Designing a nanobody against a CoA-binding domain protein

How do you cover a surface where acidic side chains sit among exposed hydrophobic ones? Burying a greasy group is usually favorable, but burying a carboxylate strips away water that something must replace. That is the problem posed by this site, made mostly of loops, on a CoA-binding domain-containing protein from an unclassified Marinobacterium. All structures and binding outcomes here are computational predictions, and none has been measured.

The target sequence: MLDKILNAFRNSKWRGSSFIIVGIDFVEHQLAQALLERGGKIIAFIDDEPWSHKTEMLGAPLRYPSEIEALAQRHDVQAVVTFNQRAELLPDECIQQLSSMNIPTVQMDPNLSLEEQLNTISSTLASYEQK

The starting nanobody: QVQLVESGGGLVQAGGSLRLSCAASGRTSSIFAMAWFRQAPGKEREFVAAVIKYASPGYADSVKGRFTISRDNAKNTVFLQMNSLKPEDTAVYYCAARVRVTTGGTYTYKTYWGQGTQVTVSS

This is the structural model for those sequences.
């Protein structure tokens, strides 16, 4: 109990940061869980099947790809993350629109370790803030 | 490839219950989600309920609280427990499975459908 509370307290790196994650399979769930454990927030998971939008993952709604820009702007999202395997759900035009709103997209290699994935997000956000 | 076979349909009086089953066979290890849809005469096929591997179960508003979807992973079978049935629930019920298909280092999903089972709720 106490160790879990102290660990959660120490793992607050992502407090105040919110994300949209594209995809609903294992790698997306794993990264989202890690972000949540470190104080982050998941605004939505993105999937293109109508039947998925009636479900939730890790307390966040599933939304359509067409909703990404509006959700990202409305919730002041720090980044939109997609893994290479589901890159088709985040087309170049959507990436350009997000960039015009100063919202970076992170195209994640699923073969990276979880820590490497988190570091990629950190590096992307740090680079984007210096612009 | 995945084959889906529904069973458990029939005639029931309003207020009654039915339990539908959908057995999946073939390459079932690639099944990511399973769902029930229904289609009444003269209407479009509509979503009823779904189980998705990493998400909580989902339900259409019209059935929430009356229907329960569940899955027996050991038998690759999904069930739909339908309680407090209404004449408006009369339809052909279809099982669907969303299967991960890997191509060239990426993957997409393909949906497979069963042949349907008739549910008739008399008033």
């Amino acid at each position: 109990m106490l160790d879990k509370i102290l660990n959660a307290f120490r793992n607050s790196k992502w407090r105040g940061s919110s994300f949209i994650i594209v995809g609903i399979d294992f790698v997306e769930h794993q990264l989202a869980q890690a972000l949540l454990e470190r104080g982050g927030k998941i605004i939505a998971f993105i999937d293109d099947e109508p039947w998925s939008h009636k479900t939730e993952m890790l307390g966040a709604p599933l939304r359509y790809p067409s909703e990404i820009e509006a959700l990202a702007q409305r919730h002041d999202v720090q980044a939109v993350v997609t893994f290479n395997q589901r890159a088709e759900l985040l087309p170049d035009e959507c990436i350009q629109q997000l960039s015009s709103m100063n919202i970076p997209t992170v195209q994640m290699d699923p073969n990276l370790s979880l820590e490497e994935q988190l570091n990629t997000i950190s590096s992307t956000l740090a680079s984007y803030e210096q612009k | 490839q995945v084959q889906l076979v529904e069973s458990g349909g029939g005639l029931v009086q309003a207020g009654g219950s039915l339990r539908l089953s959908c057995a999946a066979s073939g390459r079932t290890s690639s099944i990511f989600a399973m769902a029930w849809f229904r289609q009444a005469p003269g209407k479009e096929r509509e979503f009823v309920a779904a189980v998705i591997k990493y998400a909580s179960p989902g339900y259409a508003d019209s059935v929430k609280g009356r229907f329960t979807i569940s899955r027996d992973n050991a038998k690759n079978t999904v069930f739909l427990q339908m309680n407090s049935l209404k004449p408006e629930d009369t339809a052909v019920y279809y099982c669907a499975a969303r299967v991960r298909v890997t191509t060239g280092g990426t993957y997409t999903y393909k949906t497979y459908w069963g042949q349907g089972t008739q549910v008739t709720v008399s008033s």

Residues are numbered sequentially along each chain, without an antibody numbering scheme. Initially, the binder's A33, A35, F37, F47 and A50 surround target W51, while its CDR3 loop reaches target D25, D47 and D48. Each mutant is made from the best design so far, called the template.

The first mutant combines F to L at position 32, G to N at 105 and Y to R at 107. In CDR1, F32 rests on target I24 and D25. In CDR3, G105 has no steady partner and Y107 lies against target D25 and Q85. Think of this trio as a predicted upgrade to binding, and as the new template. L32 keeps the same neighbors, N105 grazes target Q85, and R107 forms salt bridges with target D25 and E28 plus a backbone hydrogen bond to N84. Charge pairing is a plausible reason, though the three contributions cannot be separated here.

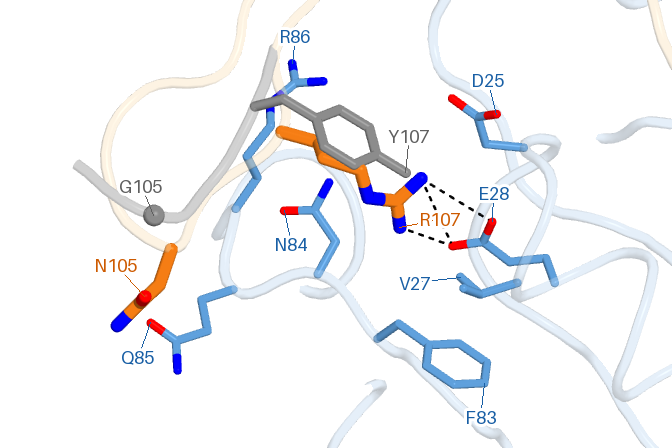
Y to R at 107 and G to N at 105 near target D25, E28, N84 and Q85, with old side chains gray, new ones orange and target residues blue. These views use one predicted model apiece and draw its polar contacts as dashes; the text counts only contacts that most of the models share.

Next comes R to Y at position 100, where the CDR3 arginine forms a salt bridge with target D25. Following this mutation, the binder is expected to bind far less tightly. The tyrosine only brushes D25, and binder R107 loses its bridge to target E28. A neutral ring seems a poor substitute for a positive charge here.

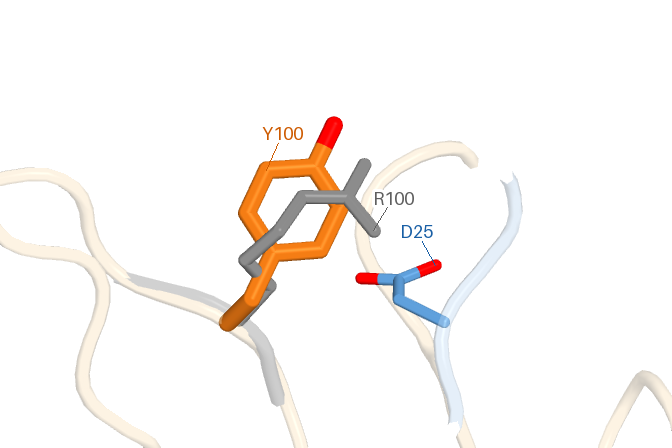
R to Y at 100, beside target D25.

Another mutant makes A to G at position 33, Y to F at 54 and R to Y at 107. A33 touches target W51, Y54 in CDR2 covers target D25, F26, H29 and M57, and R107 pairs with target D25 and E28. The prediction is a looser binder than the template. F54 keeps the tyrosine's contacts, but G33 hardly reaches W51, and Y107 trades the salt bridges for contact with target Q85. Either loss could be responsible.

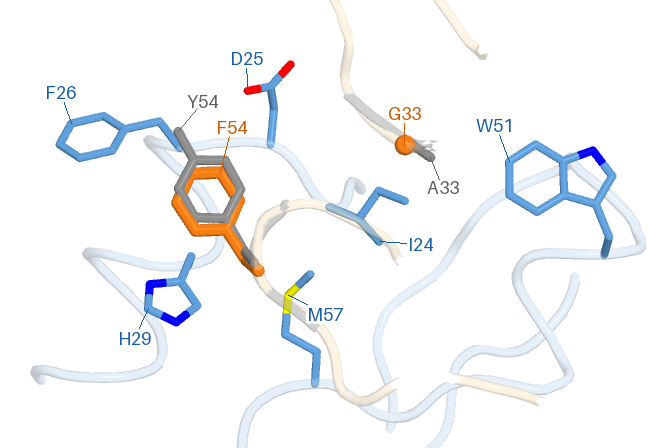
Y to F at 54 and A to G at 33, with target D25, F26, H29, W51 and M57.

T to R at position 111 replaces a CDR3 threonine that just reaches target E49. Modelled binding holds about steady, so the template stays. R111 makes a salt bridge with E49, but binder T106 and T108 come off target R86, perhaps cancelling the gain.

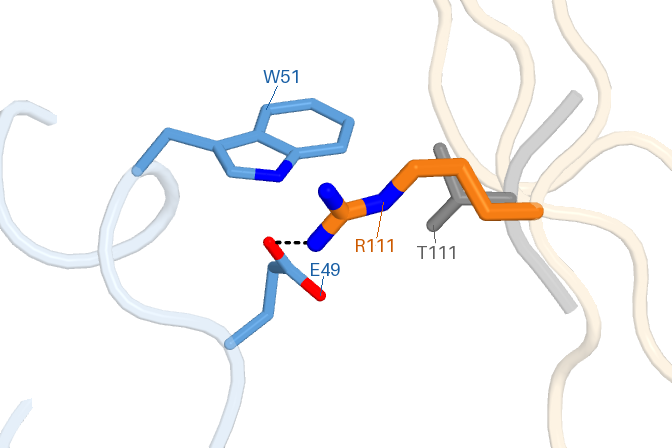
T to R at 111, near target E49 and W51.

Let's talk about Y to W at position 59 together with R to N at 100. Y59 skims target K54, while R100 pairs with target D25. The combination hurts predicted binding. W59 stays peripheral, and N100 offers D25 a hydrogen bond in place of the salt bridge. Taken with the earlier tyrosine, this suggests that position 100 needs its charge.

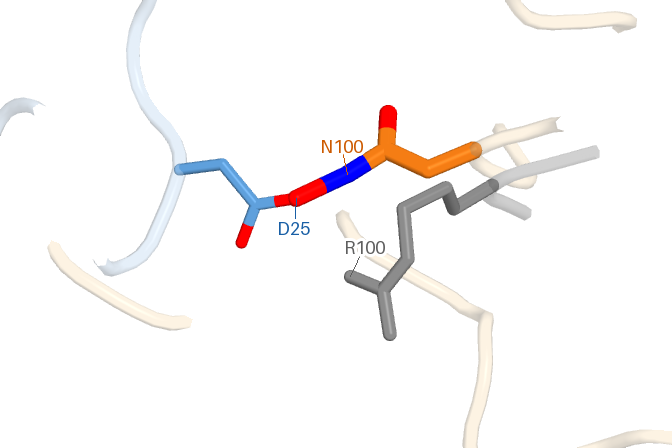
R to N at 100, beside target D25.

Now take A to N at position 50, R to N at 107 and Y to K at 109. A50 sits against target W51, R107 bridges target D25 and E28, and Y109 hydrogen bonds to D25. This set amounts to a large downgrade in computed binding. N50 bonds to the backbone of W51 and K109 pairs with target D48 and E49, but N107 has no stable contact. The binder shifts, taking its L32 off target I24 and D25 and its F47 off W51. The new polar contacts apparently cannot repay those losses.

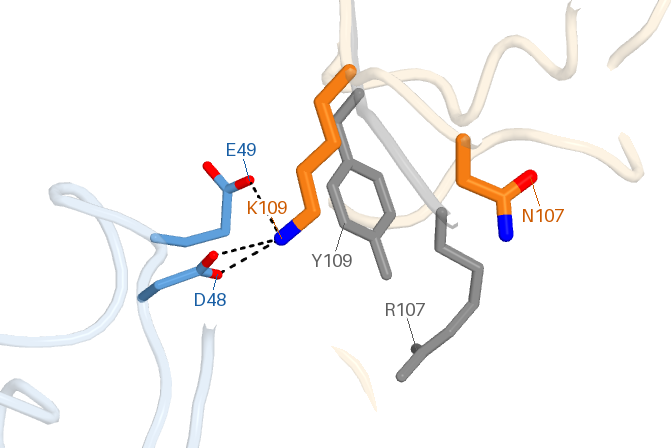
R to N at 107 and Y to K at 109, with target D48 and E49 and the old binder laid onto the new pose.

The next mutant pairs Y to R at position 54 with T to S at 106. Y54 covers the patch around target F26, and T106 leans on target R86. With these mutations, the binder is predicted to hold far less tightly. It has no reliable modelled placement, so blaming the lost aromatic ring is only a reasonable guess.

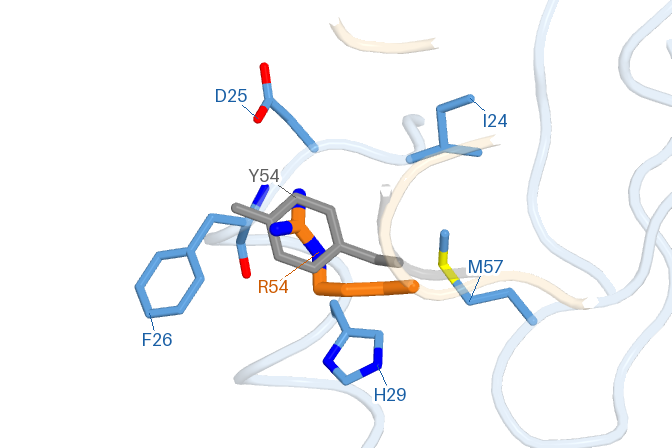
Y to R at 54, with target I24, D25, F26, H29 and M57.

T to E at position 106 puts an acid where threonine touches target R86. The computed result is likely on par with the template, which is kept. E106 only skirts target N84, Q85 and R86 and forms no salt bridge, while binder N105 gains a backbone hydrogen bond with Q85. This side chain may matter little.

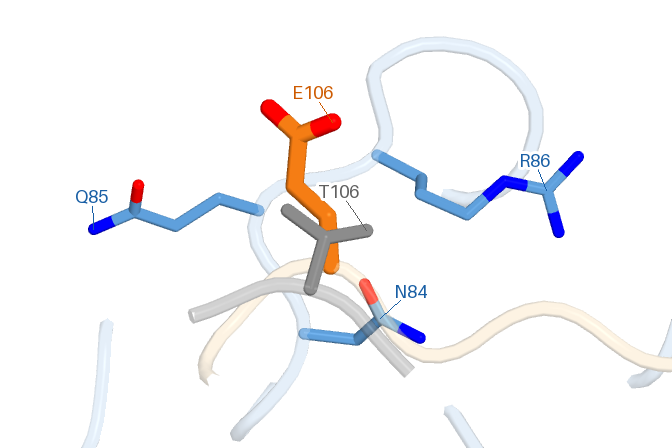
T to E at 106, near target N84, Q85 and R86.

G to A at position 58 adds a methyl group where CDR2 scarcely meets target K54 and T55. Predicted binding improves, and this mutant becomes the template. A58 settles against both residues, and binder S56 and P57 gain backbone hydrogen bonds to T55, although binder I52 loses target I24 and T55. Alanine probably fills a small gap and steadies the backbone.

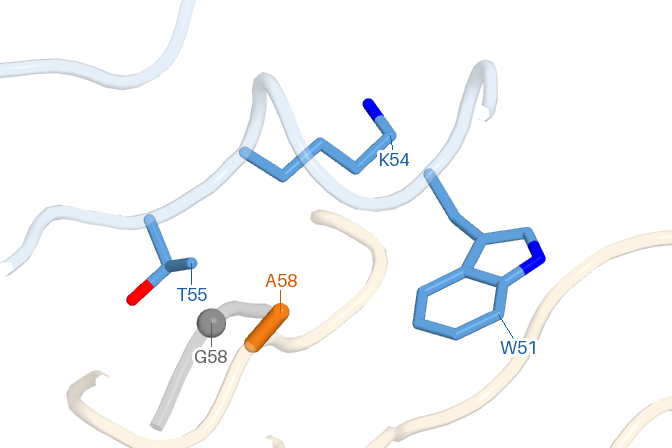
G to A at 58, with target W51, K54 and T55.

Consider S to E at position 56, where the serine makes backbone hydrogen bonds with target T55 and E56. It leaves predicted binding essentially unchanged and is not adopted. Both bonds persist, presumably because they do not depend on the serine side chain.

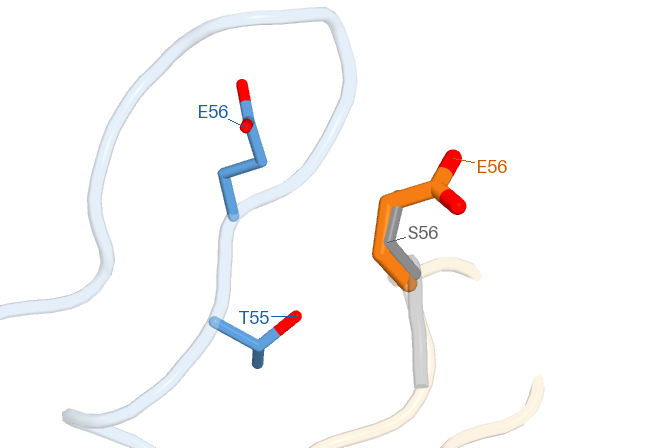
S to E at binder position 56, beside target T55 and E56.

L to F at position 32 restores the starting residue where leucine touches target I24 and D25. Think of this as a large predicted downgrade. F32 touches the same pair, but binder A55 leaves target M57, and binder P57 and R107 lose their backbone hydrogen bonds to target T55 and N84. In this template, the bulkier ring may disturb how the other loops sit.

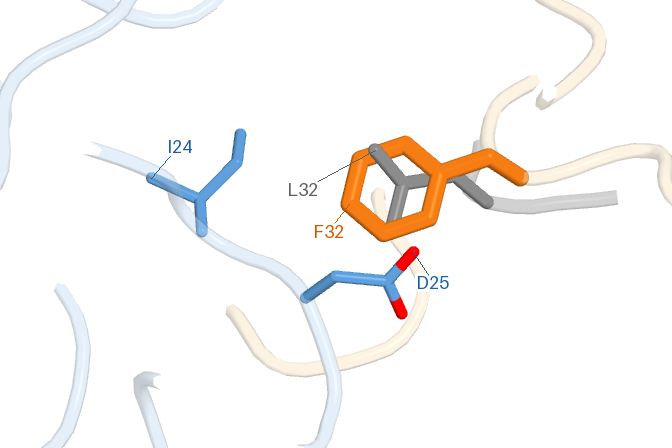
L to F at 32, against target I24 and D25.

Next, S to Y at position 56 comes with T to E at 108. S56 makes backbone bonds with target T55 and E56, and T108 rests on target R86. After both mutations, binding is expected to be much weaker. Y56 keeps those bonds and adds packing on target E56, but E108 finds no steady partner. The binder moves, and its L32 and A55 lose their contacts. Either tyrosine's bulk or an added acid near an acidic surface could be the cause.

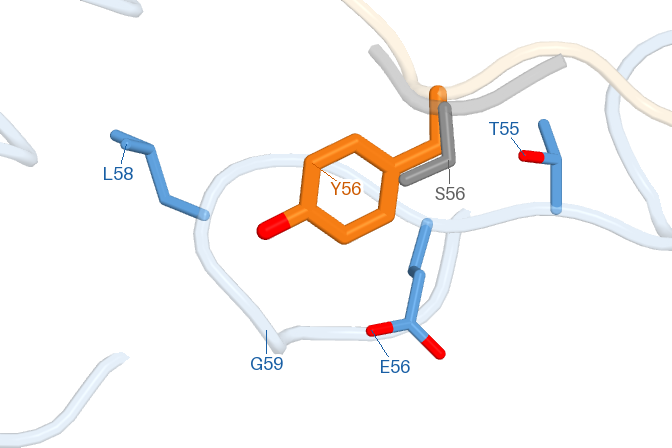
S to Y at 56, with target T55, E56, L58 and G59.

Another mutant joins S to E at position 56 with T to R at 111. The serine lies along target T55 and E56, and the threonine grazes target E49. The prediction is a tighter binder, and both mutations enter the template. Binder E56 keeps the backbone bonds and packs against target E56, while binder R111 and R98 both bridge to E49. Framework residues F37 and F47 gain target P50, though F37 gives up W51. Each mutation was neutral alone, so they may cooperate, but R111 was previously tested without A58.

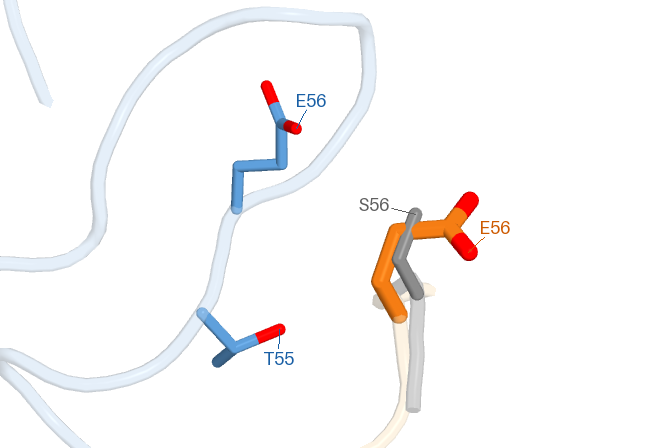
S to E at binder position 56 in the double mutant, beside target T55 and E56.

Y to D at position 54 replaces the ring now lying on target D25, F26 and H29. Computed binding deteriorates sharply, and no trustworthy docked arrangement emerges. Aspartate might repel D25, but the mutant carrying arginine here also fared badly, so lost aromatic packing is the simpler shared explanation.

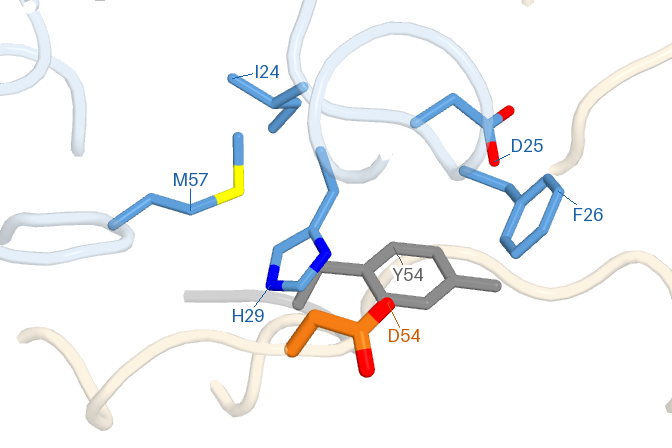
Y to D at 54, laid onto the template's pose, with target D25, F26 and H29.

Let's look at L to K at position 32 with A to E at 58. L32 contacts target I24 and D25, and A58 nestles among target W51, K54 and T55. The pair badly hurts predicted binding. No dependable complex is available to explain why, but both mutations put long, charged side chains at nonpolar packing positions, which may cost more than nearby opposite charges return.

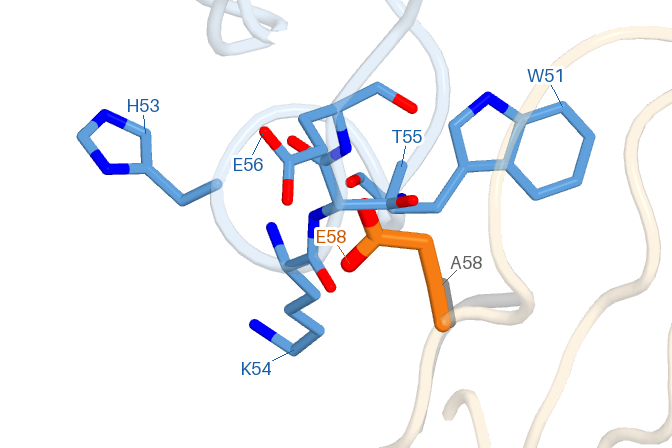
A to E at 58, laid onto the template's pose, with target W51, K54 and T55.

The best design overall carries L32, E56, A58, N105, R107 and R111, and is predicted to bind far better than the start, with a confidently modelled interface.

Its sequence: QVQLVESGGGLVQAGGSLRLSCAASGRTSSILAMAWFRQAPGKEREFVAAVIKYAEPAYADSVKGRFTISRDNAKNTVFLQMNSLKPEDTAVYYCAARVRVTTGNTRTYKRYWGQGTQVTVSS

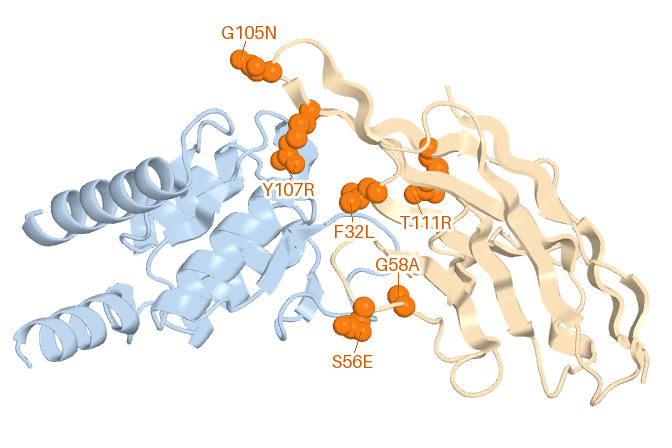
The final complex, with the target pale blue, the binder pale orange and side chains that differ from the start as orange spheres.

The predictions favor a binder that meets this target's acids with CDR3 arginines: R100 and R107 at target D25, R107 also at E28, and R98 at D47 and E49. Binder Y109 adds a hydrogen bond to D25, while R111 pairs with E49 but helps only in combination. Around target W51, the favored design keeps nonpolar A33, F47, A50 and I52. It also has leucine at 32, an aromatic ring at 54 against target F26 and H29, and alanine at 58, next to the backbone bonds with target T55 and E56.

The predictions argue against phenylalanine at 32, a charged residue at 54, charges at 32 and 58 together, and giving up the arginines at 100 or 107. They also advise caution over any new salt bridge that comes at the cost of existing packing.